Engineer: Which surface does this minibinder cover?

Analyst: On the target, a predicted ester cyclase from Halobacteria, it covers a patch of loops and neighboring helices that mixes exposed hydrophobic side chains with acidic ones. The binder presents its first and third helices. All structures and binding effects here come from computation, not measurement.

Engineer: Here is the target: MSDTTMTDQKQIVQESEHEAWNEGNVDAYDEVYSTEYVLHSPLGDQELADVKETIEAVRAGNADFEFAIMDVVGEGNKVVLRYTMAGTNTGPSLLTEEPTGKSWEASGISIYRFEDGTIIEQWDNFDYLSVLQQLGQIPSDPTESSQ

And the starting binder: HEPKNVKVVHIVIRAFRDSENRNKESLPEIMEKVIKDFKKEIIEDSDEEISDKEIEKLRKQLQSVFALLSQIYQ

The two are predicted to dock like this:
């Protein structure tokens, strides 16, 4: 794979994730994600439509939501993204039915697999349990919890 | 209004949170509540007809979320 192709893959991932999460433009995915796309996540497998709905729910419940890219690494037909997400839970969202008023921050890693110029498969590990603990939804680890 | 995949996540989180507040329930008891609320909120009280295929997809998601939270519950 050429250096230009790898550069494009890294930029596709970074730009599409920024557009969807930080700008709310979930339709940016339609140009770069395969119609056969599958996300593998701790919350189960998801299709692109499910991912878009999740983004919309998280953004609606966290008006100050931020997605930050920390590292981007690429090899072959895969891109790896290390990222953080943060917000203040001001409304109902994916992880809460009611606003908690609490701020949260957690990190994740995703691997994106390209095929024929589009993203067809993704493996994501986001620290959902830490967020639930920070939002008071499940028991906190007394040695690591802070608000 | 609320997406059904989000509602499934809420059902599971609520069951674990309520159990934690009471300190009473085993994992099988929590799953019983999760299944009960899933039937009520997704199958019976839905404003829209839901295909058997969509119900099975949501049930698999429910199982995944339950497994995730079970890691902490011990």
């Amino acid at each position: 794979m050429s250096d230009t192709t790898m550069t494009d893959q890294k930029q596709i991932v970074q730009e599409s994730e920024h557009e969807a999460w930080n700008e709310g433009n979930v339709d940016a995915y339609d140009e770069v994600y395969s119609t056969e796309y599958v996300l593998h996540s701790p919350l189960g497998d998801q299709e692109l439509a499910d991912v878009k709905e999740t983004i919309e729910a998280v953004r609606a419940g966290n008006a100050d939501f931020e997605f930050a890219i920390m590292d981007v690494v690429g090899e072959g037909n895969k891109v790896v993204l290390r990222y953080t997400m943060a917000g203040t839970n001001t409304g109902p969202s994916l992880l809460t039915e009611e606003p908690t008023g609490k701020s949260w921050e957690a990190s994740g890693i995703s691997i994106y697999r390209f095929e024929d110029g589009t993203i067809i498969e993704q493996w994501d590990n986001f620290d959902y349990l830490s967020v639930l603990q920070q939002l008071g939804q499940i028991p906190s680890d007394p040695t690591e919890s802070s608000q | 209004h609320e997406p059904k995949n989000v509602k499934v996540v809420h059902i599971v989180i609520r069951a674990f949170r309520d159990s934690e507040n009471r300190n009473k329930e085993s994992l099988p008891e929590i799953m019983e509540k999760v299944i009960k609320d899933f039937k009520k909120e997704i199958i019976e009280d839905s404003d829209e007809e839901i295909s058997d295929k969509e119900i099975e997809k949501l049930r698999k998601q429910l199982q995944s979320v339950f497994a995730l939270l079970s890691q902490i519950y011990q």

Each round makes swaps in the reference, the best binder so far. Suppose someone swaps in Y73→F. Would that be an upgrade?

Analyst: No, a large predicted downgrade. Binder Y73, in the terminal loop, has no lasting target contact, yet without its hydroxyl the binder cannot be placed reliably. The contacts don't explain this.

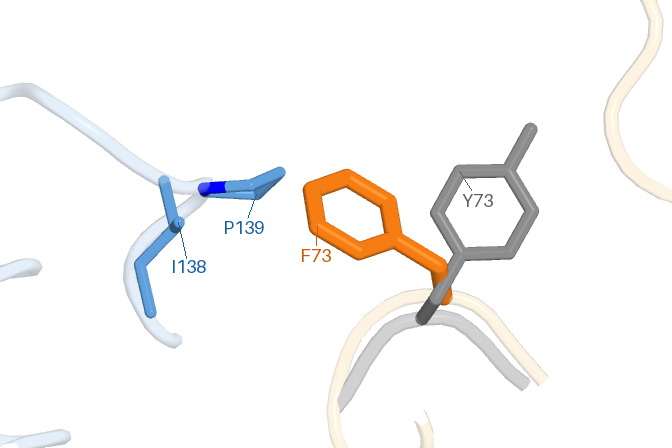
Y73→F near target I138 and P139, with the old side chain gray, the new one orange and target residues blue. Throughout, dashed lines are the polar contacts of just the one model drawn; some don't hold up in repeat predictions, and the text doesn't count them.

Engineer: True or false: V9→A, R14→I and V65→F together strengthen binding.

Analyst: False; predicted binding is far weaker, with no dependable pose. In the reference, V9 and R14 on helix 1 meet target L94 and E97, while V65 on helix 3 meets target L43. Shrinking one hydrophobic group, enlarging another or losing the salt bridge could each be responsible.

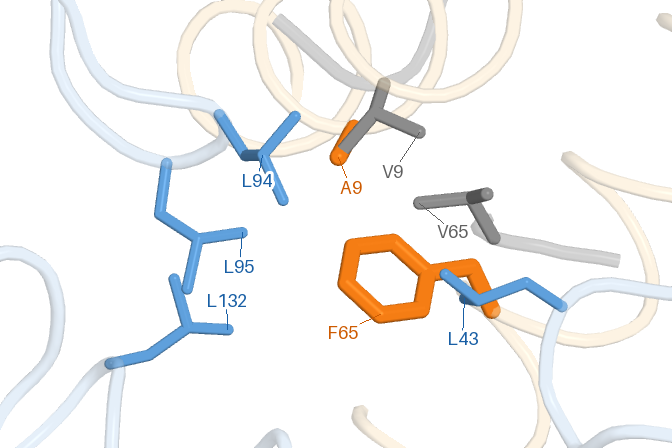
V65→F and V9→A with target L43, L94, L95 and L132.

Engineer: Consider Q61→I. Does it raise, lower or preserve binding?

Analyst: It lowers predicted binding sharply. Q61, on helix 3, only grazes target L43, but isoleucine leaves the docking uncertain. The site may need a polar side chain, though that faint contact explains little.

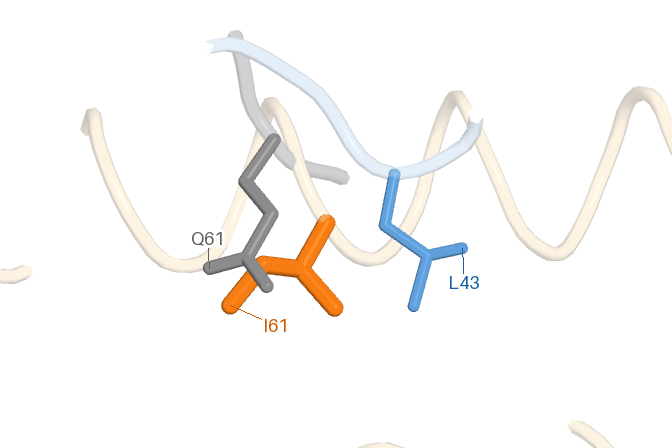
Q61→I beside target L43.

Engineer: Would R17→Q, E20→K and Q61→K make an upgrade?

Analyst: No, a steep downgrade in the predictions. On helix 1, R17 hydrogen-bonds to target Q137 and E20 lies against target P139. With both replaced, along with Q61, no trustworthy pose emerges, and no one swap can take the blame.

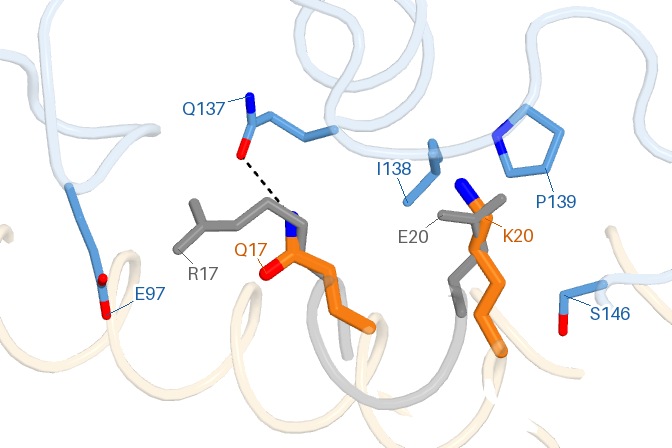
R17→Q and E20→K with target E97, Q137, I138, P139 and S146.

Engineer: True or false: L69→K strengthens binding.

Analyst: False; modelled binding gets much weaker. L69, on helix 3, rests against target I138, and the lysine variant finds no convincing placement. A charge probably sits poorly against that hydrophobic surface.

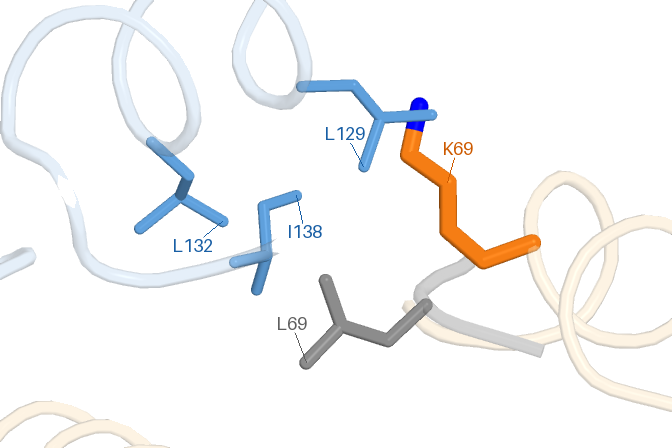
L69→K, laid onto the earlier pose, with target L129, L132 and I138.

Engineer: What does K57→E do to binding?

Analyst: It is expected to lower it greatly. K57, on helix 3, forms salt bridges with target E47 and D50. Glutamate would bring like charges together, which plausibly explains why the pose becomes unreliable.

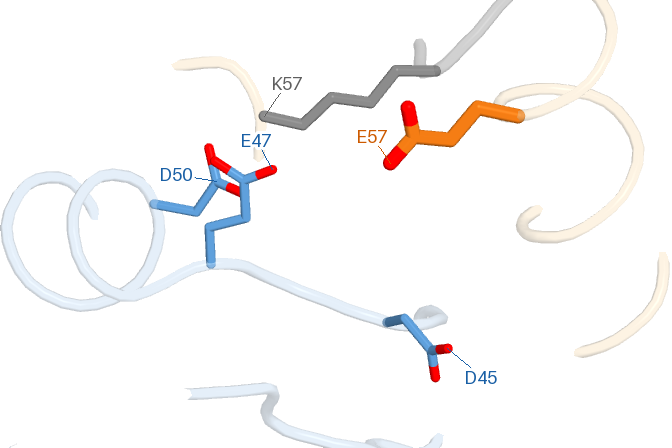
K57→E with target D45, E47 and D50.

Engineer: Suppose we try V65→Q. An upgrade?

Analyst: No, a large predicted downgrade. Valine touches target L43; glutamine instead meets target P42 and hydrogen-bonds to the backbone of target F126, and the binder shifts. Its N5 gains contacts with target L43 and Q46, but V9, I13 and R17 lose their packing against target L94, L95 and Q137, respectively. The new hydrogen bonds apparently cannot repay that loss.

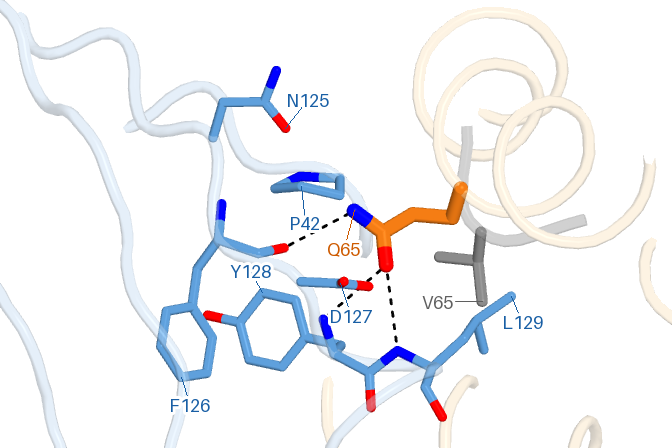
V65→Q, with the old binder laid onto the new pose, near target P42, F126, Y128 and L129.

Engineer: True or false: R14→W strengthens binding.

Analyst: False; computed binding falls steeply, and the docking is uncertain. Tryptophan cannot replace the salt bridge between R14 and target E97. The earlier combination also removed this arginine, consistent with its charge mattering.

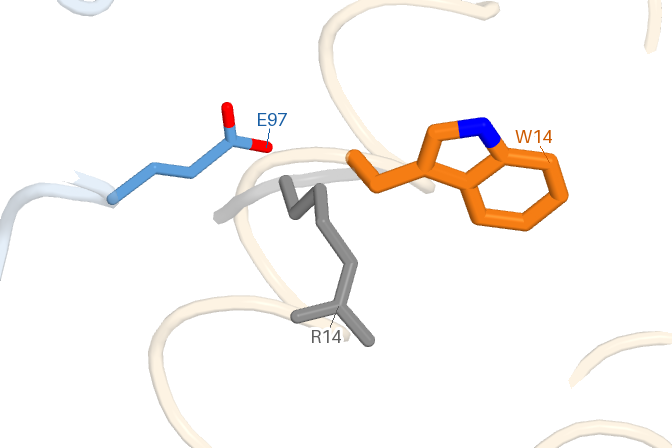
R14→W beside target E97.

Engineer: Consider N5→F. Is binding raised, lowered or preserved?

Analyst: Raised, by prediction, and this becomes the reference. On helix 1, N5 only brushes target D50, E53 and T54, whereas phenylalanine settles against target L43, Q46 and D50. The ring likely covers surface that the small amide leaves open. Binder Q61 also gains a hydrogen bond to the backbone of target D45, while binder H10 loses its bond to the backbone of target T96.

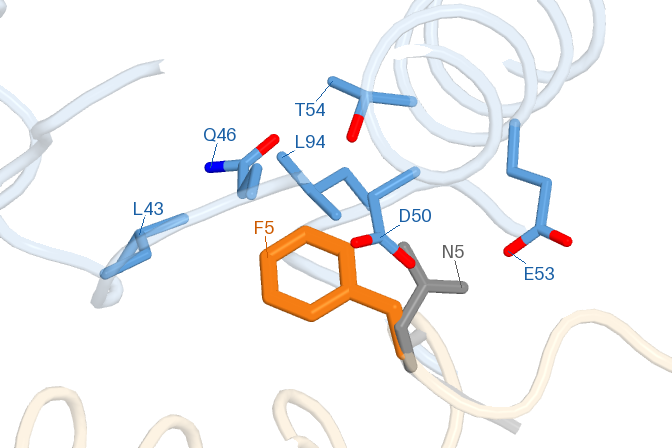
N5→F with target L43, Q46, D50, E53, T54 and L94.

Engineer: With F5 kept, would P3→R, K24→S and K57→Y be an upgrade?

Analyst: No, a major predicted downgrade, without a credible pose. In the reference, loop residue P3 touches target E53, loop residue K24 has no regular partner, and K57 pairs with target E47 and D50. The swaps' effects cannot be separated.

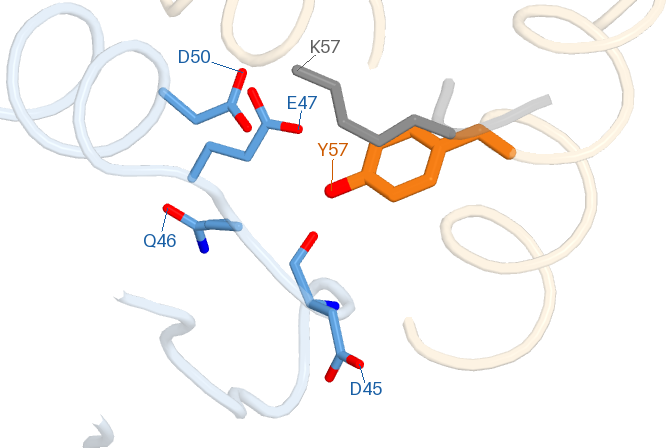
K57→Y, laid onto the earlier pose, with target D45, Q46, E47 and D50.

Engineer: True or false: P3→K, R17→W and L68→E strengthen binding.

Analyst: False; predicted binding is far weaker, and the placement is doubtful. L68, on helix 3, nestles against target P42 and L129, an unwelcoming spot for a carboxylate. But the swaps also disturb P3 at target E53 and R17 at target Q137, so the cause stays open.

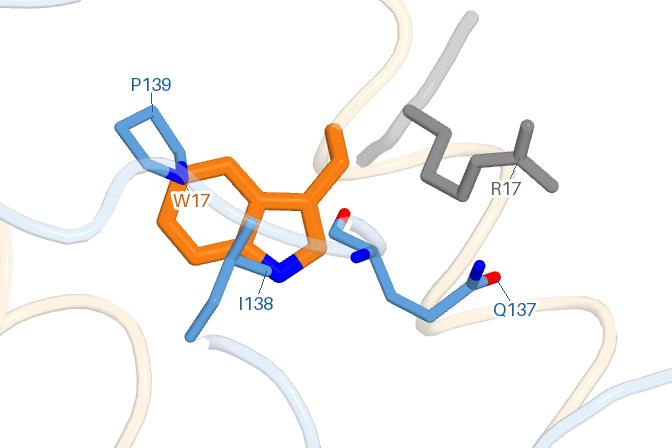
R17→W, laid onto the earlier pose, with target Q137, I138 and P139.

Engineer: How does Q61→N affect binding?

Analyst: It lowers it heavily in the model, leaving no secure pose. In this reference, Q61 hydrogen-bonds to target D50 and the backbone of target D45. Asparagine keeps the amide but is one carbon shorter. Taken with the isoleucine result, this suggests that both reach and polarity matter.

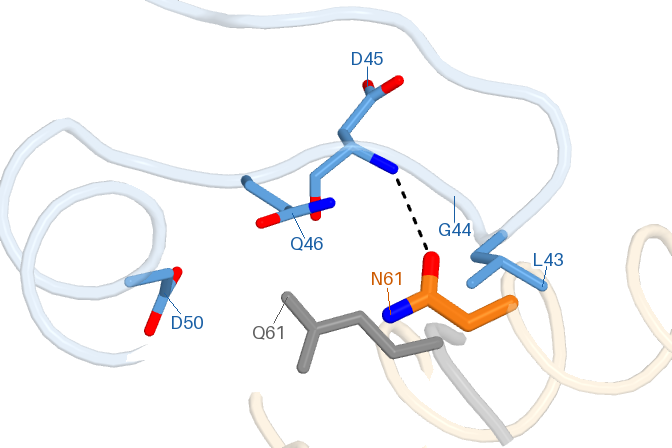
Q61→N with target L43, G44, D45, Q46 and D50.

Engineer: Suppose someone swaps in L68→I. Is that an upgrade?

Analyst: No, a large computed downgrade, with uncertain docking. Isoleucine is just as hydrophobic but branches nearer the backbone, so it may fit target P42 and L129 less well than leucine, or suit the helix less.

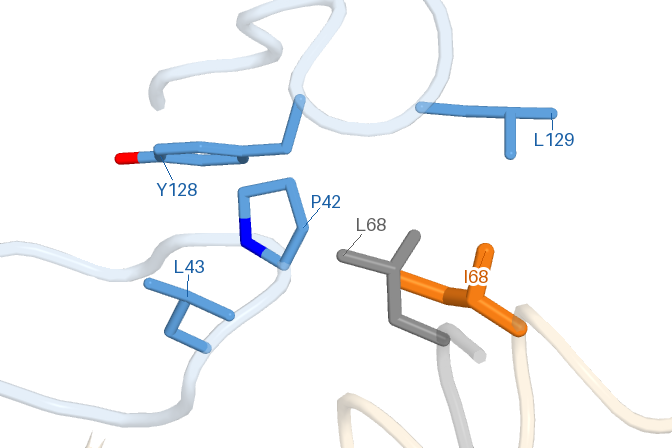
L68→I with target P42, L43, Y128 and L129.

Engineer: True or false: S64→P strengthens binding.

Analyst: False; expected binding drops sharply, and the binder has no clear placement. S64 lies against target L43 from within helix 3. Proline lacks the backbone NH that a helix needs, so it probably distorts this binding face.

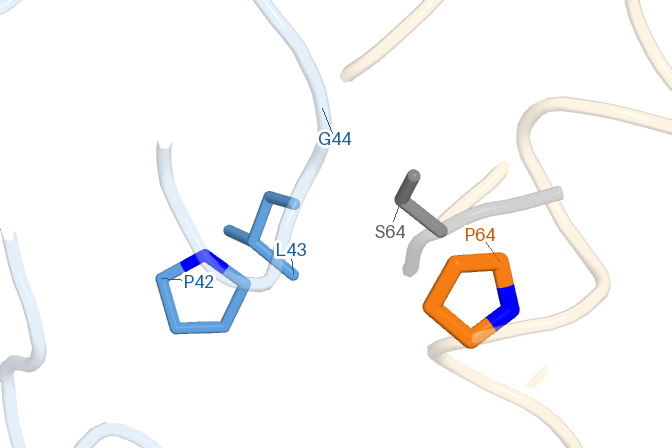
S64→P with target P42, L43 and G44.

Engineer: Consider R17→T. Does it raise, lower or preserve binding?

Analyst: It lowers predicted binding a great deal. Arginine lies along target Q137 and hydrogen-bonds to it, while threonine hardly reaches it. A long hydrogen-bond donor seems valuable, which also fits the combinations that replaced R17.

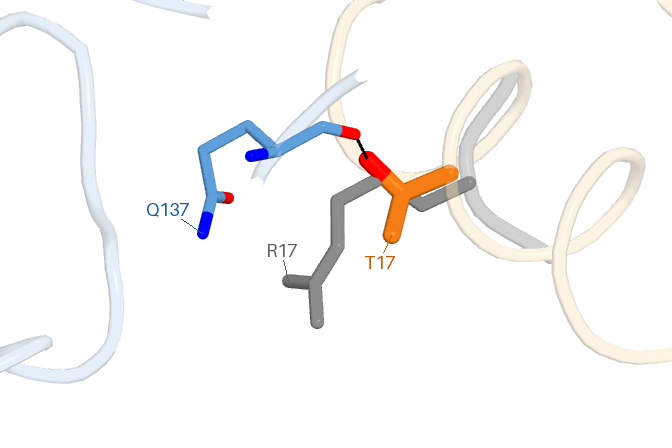
R17→T beside target Q137.

Engineer: Would K57→N be an upgrade?

Analyst: No, the prediction is more of a wash, so the reference keeps K57. Asparagine gives up the salt bridges to target E47 and D50 and finds no steady partner, but the backbone of binder K4, F5 and V6 gains hydrogen bonds to target E53, perhaps compensating. Glutamate's penalty may therefore owe more to repulsion than to lost salt bridges.

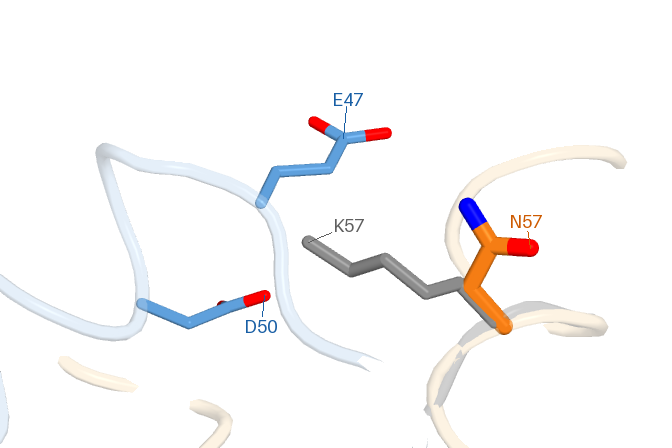
K57→N with target E47 and D50.

Engineer: True or false: H1→S, V6→I and I72→A strengthen binding.

Analyst: True, predicted binding improves, and all three are kept. Binder position 1, in a loop, has no lasting contact either way. On helix 1, V6 rests against target L94, whereas I6 only skims target E53, A57, S93 and L94. On helix 3, A72 keeps the isoleucine's contact with target L129 but loses target I138, and binder L69 gains target L132. The smaller residue might let that helix settle differently, but no swap is isolated and the contacts don't clearly explain the gain.

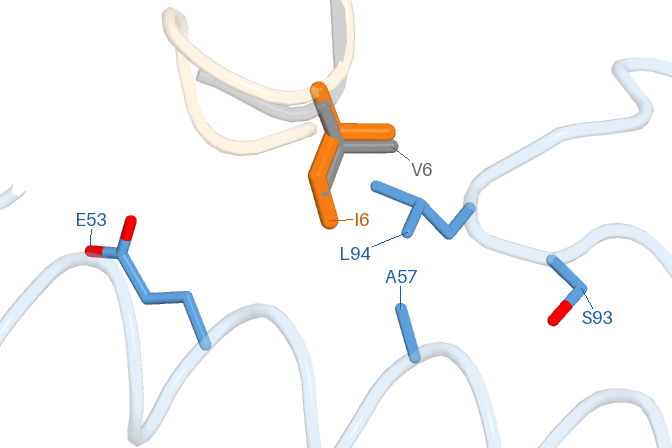
V6→I with target E53, A57, S93 and L94.

Engineer: Which design is best overall?

Analyst: The one carrying H1→S, N5→F, V6→I and I72→A. It is predicted to bind far better than the start, with a confidently modelled interface.

Its sequence is: SEPKFIKVVHIVIRAFRDSENRNKESLPEIMEKVIKDFKKEIIEDSDEEISDKEIEKLRKQLQSVFALLSQAYQ

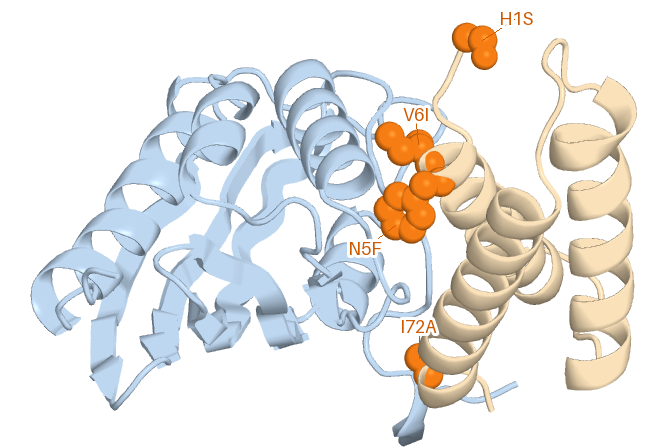
The final complex, with the target pale blue, the binder pale orange and side chains that differ from the start as orange spheres.

Engineer: So what does this target want from a binder?

Analyst: The predictions favor well-fitted hydrophobic side chains bordered by long polar ones. On binder helix 1, that means aromatic F5 against target L43 and Q46, with V9 and I13 covering target L94, L95 and L132. On helix 3, S64 and V65 meet target L43, L68 meets target P42, Y128 and L129, and L69 meets target L132. Alanine suffices at binder position 72, at least with its companion swaps.

For polar contacts, they favor binder R14 for target E97, R17 for target Q137 and Q61 for the target's D45 backbone. Binder H10 also bonds to the target's S93 and L94 backbone, though it is never varied. Binder position 57 accepts lysine or neutral asparagine.

In the binder, the predictions argue against an acid at 57, a charge at 69, glutamine at 65, proline at 64 and shorter side chains at 17 or 61. Even conservative swaps such as L68→I and Y73→F are predicted to be costly, though uncertain poses leave the reasons tentative.